The target was a thioredoxin domain-containing protein from Gluconobacter.

Target sequence: MSSGLLSRRSVVFGTVGLAVAVGYGASKLAGTGVRRGMPIDRLMPGKAVSGPVGFGLSGPGGVRYALASRRGVPFLLHVWATWCPPCRHELPGLAAFMKTWGPDCPVVPVAVSSGSPEEIHAFLERNEVAGLPVWAVAGEDLKAWCGNRALAIPVTFLIDGAGCIRATAAGSLDWAAPGAPAALRRVLAATSA

Starting minibinder sequence: QKKLSPEEKREVLANMDKTAKTVEERAKVLWNLIDQVDEEEEPELYNEIMAKFVKYGLIEPPQ

Predicted starting complex, target first:
């Protein structure tokens, strides 16, 4: 029994809204103004504060992805989890941001402590989040790298070309802000300099 | 996943310091509770569960 409950409603989280006004199917848009995340330029780079990221990610079908393969290319590492309510509120905006940016989007979302890639994929389907890549990270690998045993999420790290953290945004970001893509481009340009 | 009444959910919350010690145990319990709660229909219970997420360092406090 359950739940199916599971409730479709809960999955959609207070759906209302339709401010949508717009978007279609996005009945929760009415709440967007109340729970905005931080602006992306909170990630403007400072001093390097970590060792280089190099752990692997797991995707569906046994796919592996080594973050060390991104050396030379700054990016955002966005850590979320299926059990994290503010992460879930953020996902539709992040997915839309990535879709608008296109296949070279420099954001790498990774799910921690959320089960297998297949379970994460099923979660995203049930919540109608399309277009978010499915990557799982072992919590132990993440903790070993960032030195933080109890990392609160969501959190986004700006990773420079050497693989080191140059900024951290603790909490949600406002991916839907009209200037968000331009802000990210400025952040990345400053990181590459 | 077992369906609980609101009173049973609050009892689970009240006992979590004794019954769930690791990050994984705490996240699983809180997720199972909050998955059963509609924020619009039960805002006080929702906020109580969110407060535990924050207390245990699992999510950032709201801005």
């Amino acid at each position: 029994m359950s739940s199916g409950l599971l409730s479709r409603r809960s999955v959609v989280f207070g759906t209302v809204g339709l401010a949508v006004a717009v978007g279609y199917g996005a009945s929760k848009l009415a709440g967007t103004g109340v729970r905005r995340g931080m602006p992306i330029d909170r990630l403007m780079p400072g001093k390097a504060v970590s060792g280089p990221v190099g752990f692997g990610l797991s995707g569906p079908g046994g796919v592996r992805y080594a973050l060390a393969s991104r050396r030379g290319v700054p990016f955002l590492l966005h850590v979320w989890a299926t059990w994290c309510p503010p992460c879930r509120h953020e996902l539709p905006g992040l997915a839309a941001f990535m879709k608008t940016w296109g296949p070279d989007c420099p954001v790498v979302p990774v799910a921690v402590s959320s089960g297998s890639p297949e379970e994460i994929h099923a979660f995203l389907e049930r919540n109608e989040v399309a277009g978010l890549p499915v990557w799982a990270v072992a919590g132990e690998d993440l903790k070993a790298w960032c030195g933080n045993r109890a990392l609160a999420i969501p959190v986004t790290f700006l990773i420079d070309g050497a693989g080191c953290i140059r900024a951290t945004a603790a909490g949600s970001l406002d991916w839907a802000a009209p200037g968000a893509p331009a802000a990210l481009r400025r952040v990345l340009a400053a990181t590459s300099a | 996943q077992k369906k609980l009444s609101p009173e049973e959910k609050r009892e689970v919350l009240a006992n979590m310091d004794k019954t769930a010690k690791t990050v994984e145990e705490r996240a699983k319990v809180l997720w199972n509770l909050i998955d059963q709660v509609d924020e619009e229909e039960e805002p006080e219970l929702y906020n109580e569960i969110m407060a535990k997420f924050v207390k245990y360092g699992l999510i950032e406090p709201p801005q």

All structures and binding outcomes described here were predicted computationally rather than measured.

## Round 1: p.Glu41Lys

Binder Glu41 lay in a loop, with no lasting target contact. Binding was modelled for p.Glu41Lys, which neither helped nor hurt appreciably, so the starting design remained the template. Although the pose shifted, lysine was equally unengaged, which probably explains why the charge reversal was tolerated.

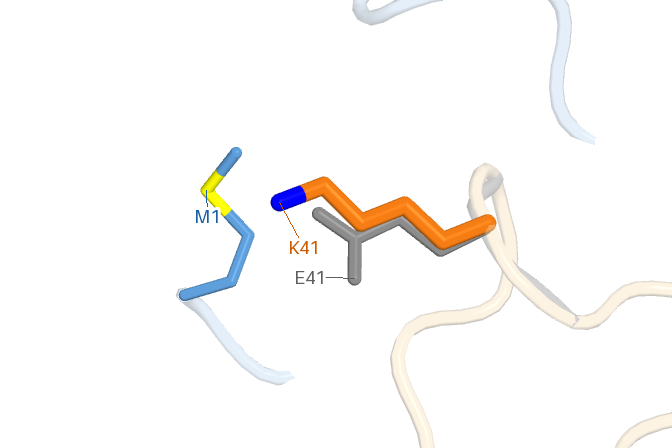
The p.Glu41Lys site and target Met1, with the old binder overlaid on the new pose (old side chain gray, new orange, target blue). Throughout, dashed lines are the polar contacts of just the one model drawn; the text follows the consensus of the predictions, so the two can differ.

## Round 2: p.Val23Tyr + p.Asp35Gln

In binder helix 2, Val23 made no consistent contact and Asp35 only grazed target Ser10. The pair p.Val23Tyr + p.Asp35Gln seemed to help predicted binding and became the template. In a shifted pose, Tyr23 rested against target Trp83 and Ala150 and hydrogen-bonded to the backbone of target Leu151, while Gln35 found no steady partner. Tyrosine's longer reach and hydroxyl offer a plausible explanation, although neither substitution was tested alone.

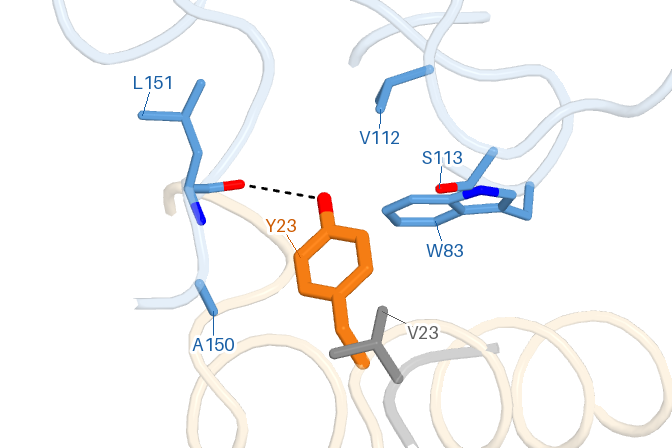
The p.Val23Tyr site with target Trp83, Ser113, Ala150 and Leu151.

## Round 3: p.Glu24Gln

Glu24, in binder helix 2, lay against target Ser113 and hydrogen-bonded to it. Predicted affinity after p.Glu24Gln was reduced, and the template was kept. Gln24 only brushed the serine, and a new contact between that serine and binder Tyr23 did not compensate. The neutral amide was probably a poorer hydrogen-bond acceptor than the carboxylate.

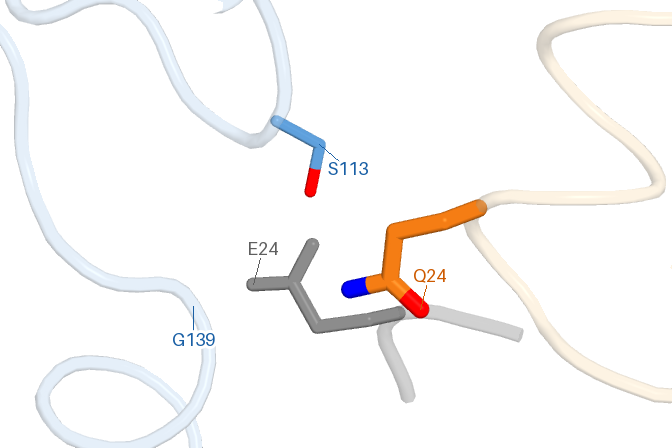
The p.Glu24Gln site with target Ser113 and Gly139.

## Round 4: p.Lys2Glu + p.Trp31Gln

The binder's loop residue Lys2 had no regular partner, whereas Trp31 in helix 2 leaned on target Trp83 and Arg88. The binder bearing p.Lys2Glu + p.Trp31Gln was predicted to hold the target less well than the template. Glu2 stayed free, Gln31 retained only target Trp83, and binder Ile34 and Phe53 both lost target Pro85. Removing the broad indole may have loosened the surrounding packing, though position 2 could also have contributed.

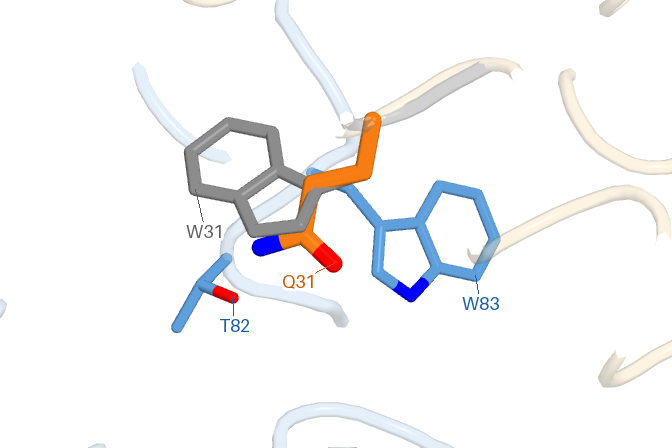
The p.Trp31Gln site with target Thr82 and Trp83, the old binder overlaid on the new pose.

## Round 5: p.Pro43Tyr + p.Leu58Phe

Pro43, in binder helix 3, made no stable contact, while the loop residue Leu58 touched target Trp83 and shared a backbone hydrogen bond with target Ile153. The p.Pro43Tyr + p.Leu58Phe variant looked, in prediction, like a far worse binder than the template. It could not be placed reliably, so no new contacts could be assigned. Phenylalanine may have crowded the site, or replacing proline may have disturbed the start of the helix.

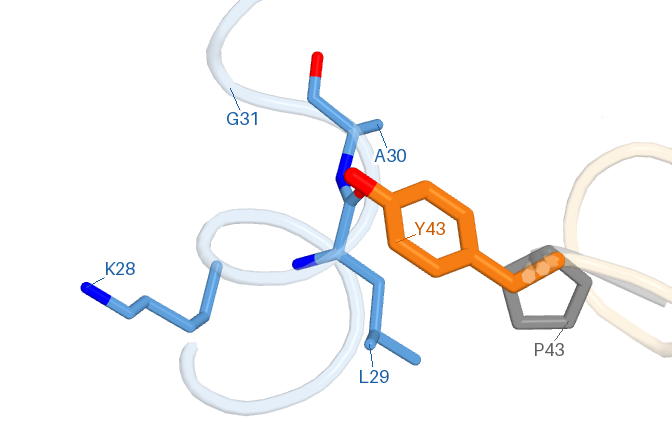
The p.Pro43Tyr site with target Lys28 to Gly31, the variant overlaid on the template's pose.

## Round 6: p.Tyr23Val + p.Lys28Gly

In binder helix 2, Tyr23 engaged target Trp83, Ala150 and Leu151, while Lys28 had no steady partner. Binding was computed for p.Tyr23Val + p.Lys28Gly, which weakened it relative to the template. The pose moved, and Val23 merely skimmed target Ser113. This agreed with round 2 on the value of tyrosine, but glycine may also have destabilized the helix.

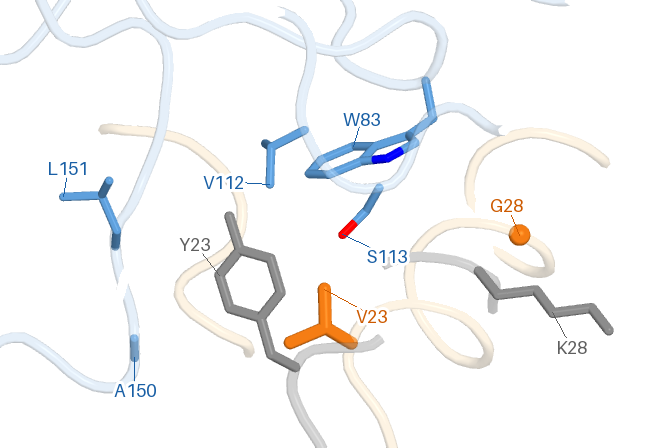
The p.Tyr23Val + p.Lys28Gly sites with target Trp83, Ser113, Ala150 and Leu151.

## Round 7: p.Ile59Met + p.Gln63Leu

In the binder's C-terminal loop, Ile59 sat against target Cys84 and Pro86, and Gln63 against target Met38. Together, p.Ile59Met + p.Gln63Leu seemed to hurt predicted binding severely and were discarded. Met59 kept both partners and added target Pro85, but the pose shifted, binder Ile34 and Phe53 lost that proline, and Leu63 made no lasting contact. The longer methionine may have displaced its neighbours, although the loss at position 63 could also have mattered.

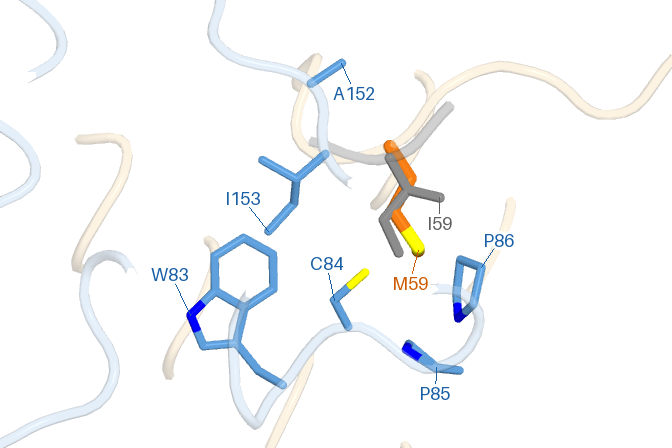
The p.Ile59Met site with target Trp83 to Pro86, Ala152 and Ile153.

## Round 8: p.Glu24Asn

The template's Glu24 both touched and hydrogen-bonded to target Ser113. Computed affinity fell after p.Glu24Asn, so glutamate was retained. Asn24 preserved the hydrogen bond in an altered pose but lost the packing. Since both amides fared worse, the position probably benefited from negative charge, perhaps together with glutamate's length.

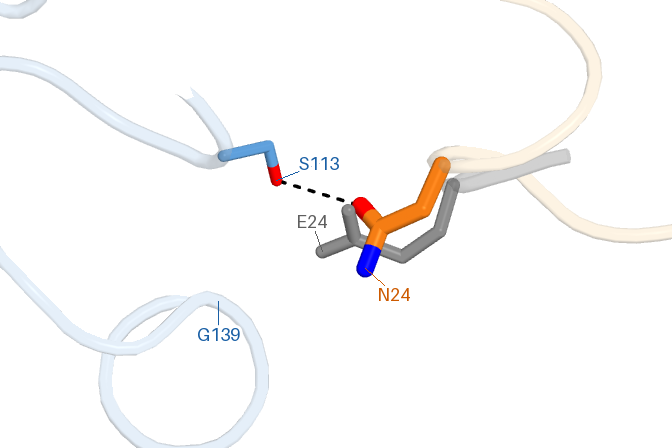
The p.Glu24Asn site with target Ser113 and Gly139.

## Round 9: p.Glu60Pro

Binder Glu60, in the C-terminal loop, contacted target Ala152, Ala170 and Gly171 and formed a backbone hydrogen bond with target Ile153. The binder bearing p.Glu60Pro was predicted to bind better than the template and replaced it. Pro60 nestled against target Ala152 and Ile153, although the hydrogen bond was gone. A nonpolar ring that stiffens the loop probably suited this hydrophobic patch better than a flexible, charged side chain.

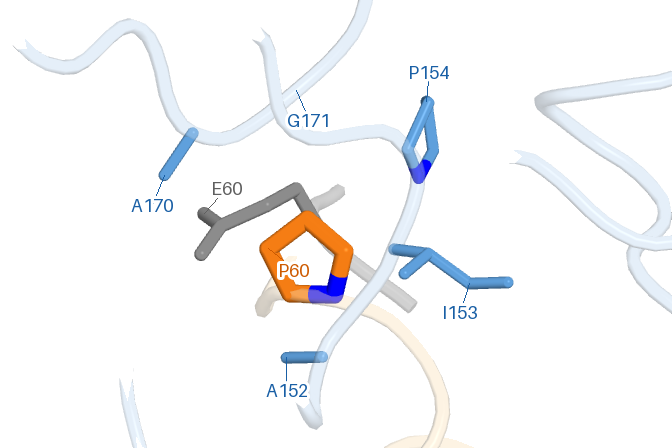
The p.Glu60Pro site with target Ala152, Ile153, Pro154, Ala170 and Gly171.

## Round 10: p.Glu39Asp

Glu39, in a binder loop, lay against target Lys28 and formed a salt bridge with target Arg35. The modelled p.Glu39Asp variant looked like neither a better nor a worse binder than the template, which was kept. Asp39 only grazed target Ala26, while binder Val54 gained contact with target Tyr24. Either the salt bridge contributed little or the new packing offset its loss.

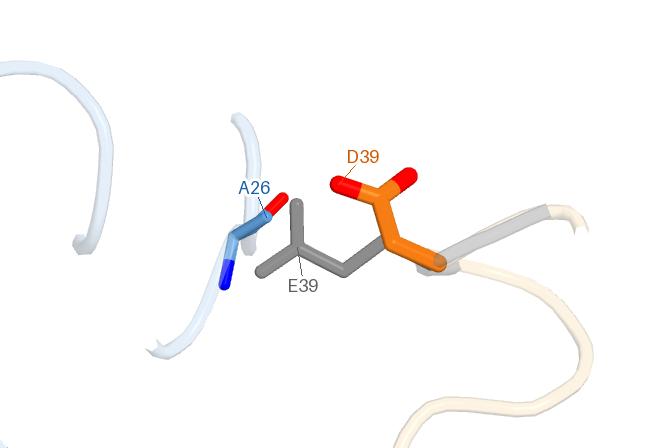
The p.Glu39Asp site with target Ala26, the old binder overlaid on the new pose.

## Round 11: p.Trp31Tyr + p.Ile59Met

Binder Trp31 contacted target Trp83 and Arg88, and binder Ile59 rested on target Pro86. Binding was modelled for p.Trp31Tyr + p.Ile59Met, which hurt it greatly, and the template stood. No dependable pose emerged. Changing two packing residues at once may have spoiled the fit, but their effects could not be separated.

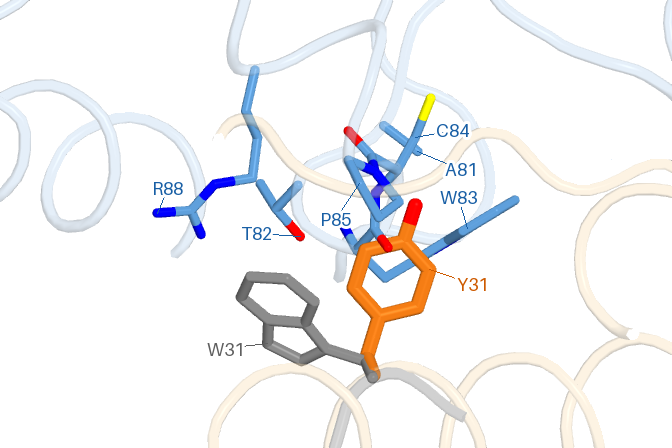
The p.Trp31Tyr site with target Trp83, Pro85 and Arg88, the variant overlaid on the template's pose.

## Round 12: p.Lys28Pro + p.Tyr56Phe

Neither Lys28 in binder helix 2 nor Tyr56 in helix 3 consistently touched the target. The combination p.Lys28Pro + p.Tyr56Phe seemed to hurt predicted binding and was set aside. The new residues were also unengaged, but the pose moved and binder Gly57 lost its backbone hydrogen bond with target Ala152. Proline, like glycine in round 6, is unfavorable within a helix, so an indirect structural effect was plausible, though neither was tested alone.

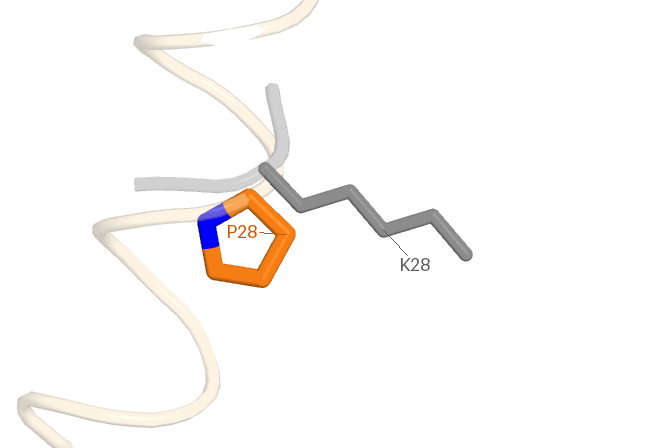
The p.Lys28Pro site, with no target residue near enough to draw.

## Round 13: p.Glu39Arg + p.Ile59Met

Binder Glu39 engaged target Lys28 and Arg35, while binder Ile59 met target Pro86. Predicted affinity after p.Glu39Arg + p.Ile59Met was sharply reduced, and the pair was dropped. The variant's placement was too uncertain to interpret. Arginine might have been repelled by the basic target residues, but every variant carrying Met59 had fared far worse, which cast suspicion on replacing the branched isoleucine.

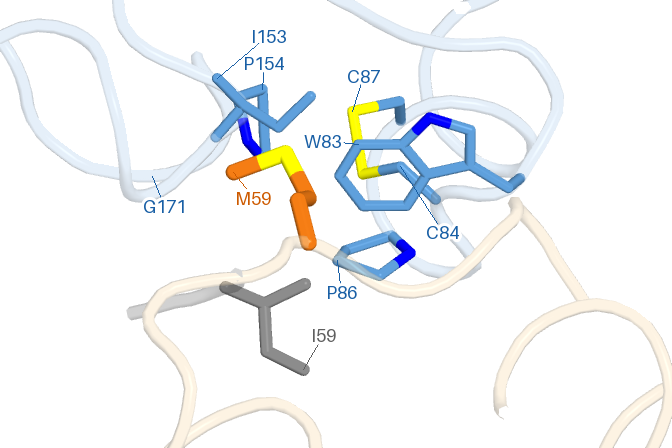
The p.Ile59Met site with target Trp83, Cys84, Pro86 and Ile153, the variant overlaid on the template's pose.

## Round 14: p.Tyr23Ala + p.Phe53Tyr

Binder Tyr23 touched target Trp83 and hydrogen-bonded to target Leu151, while Phe53 in helix 3 lay against target Trp83 and Pro85. The binder bearing p.Tyr23Ala + p.Phe53Tyr was predicted to bind about as well as the template, which was retained. Ala23 had no partner, and hydrogen bonds from binder Glu24 and Gly57 to target Ser113 and Ala152, respectively, disappeared. Tyr53 kept the ring contacts and added a hydrogen bond to the backbone of target Trp83, and binder Gln63 regained target Met38. These gains and losses may have cancelled.

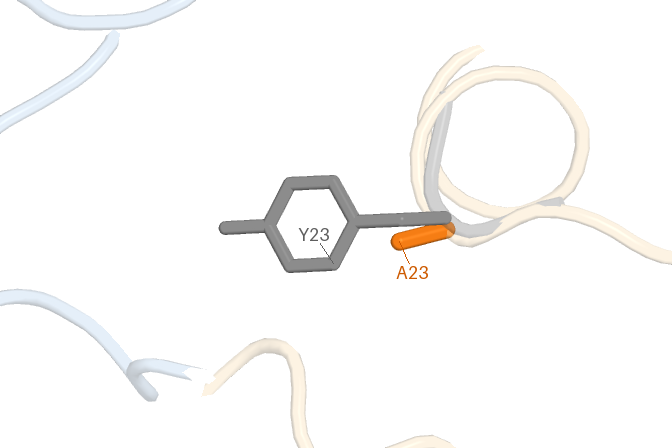
The p.Tyr23Ala site, with the old binder overlaid on the new pose and no target residue near enough to draw.

## Round 15: p.Gln35Arg + p.Phe53Tyr

Binder Gln35 had no stable contact, and binder Phe53 rested on target Trp83 and Pro85. The p.Gln35Arg + p.Phe53Tyr variant looked, in prediction, like a better binder than the template and succeeded it. Arg35 remained unengaged, while Tyr53 again kept the packing and hydrogen-bonded to the backbone of target Trp83. The added hydroxyl, now with binder Tyr23 present, was the likelier cause, although a contribution from arginine was not excluded.

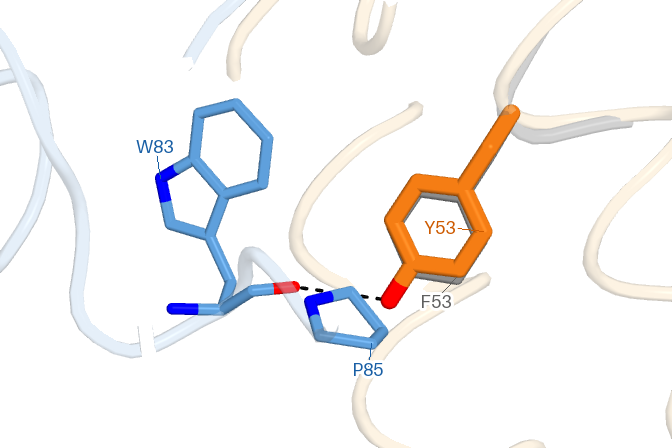
The p.Phe53Tyr site with target Trp83 and Pro85.

## Preferences of the target

The best design came from round 15 and was predicted to bind far better than the start, from which it differed by p.Val23Tyr + p.Asp35Arg + p.Phe53Tyr + p.Glu60Pro.

Final sequence: QKKLSPEEKREVLANMDKTAKTYEERAKVLWNLIRQVDEEEEPELYNEIMAKYVKYGLIPPPQ

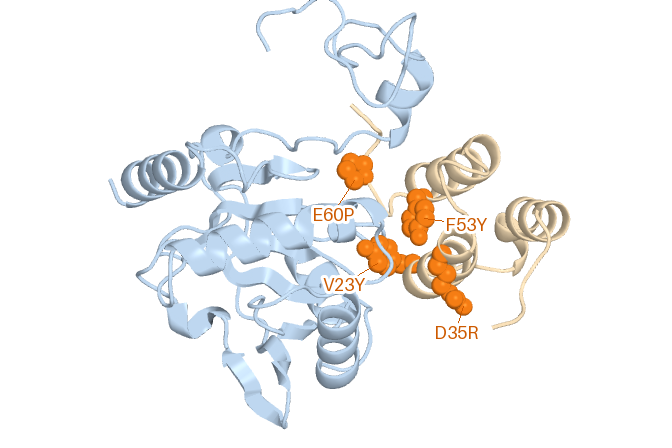
The final complex, with the target pale blue, the binder pale orange and side chains that differ from the start as orange spheres.

The predictions favored a binder that surrounded target Trp83 with Tyr23, Ala27, Trp31, Tyr53 and Leu58, and covered target Pro85 with Ile34, Met50 and Tyr53. Tyrosine appeared to suit binder positions 23 and 53 by combining ring packing with a hydrogen bond to the target backbone. Position 24 favored glutamate, which in the final model bonded to target Ser113 and formed a salt bridge with target Lys143. In the binder's C-terminal loop, Gly57 and Leu58 paired with the backbone of target Ala152 and Ile153, branched Ile59 fitted against target Pro86, and rigid, nonpolar Pro60 covered target Ala152, Ile153 and Ala170.

The predictions disfavored neutral amides at binder position 24. With less certainty, because these substitutions came in pairs, they also argued against smaller residues at 31, phenylalanine at 58, methionine at 59, and glycine or proline at 28 within helix 2.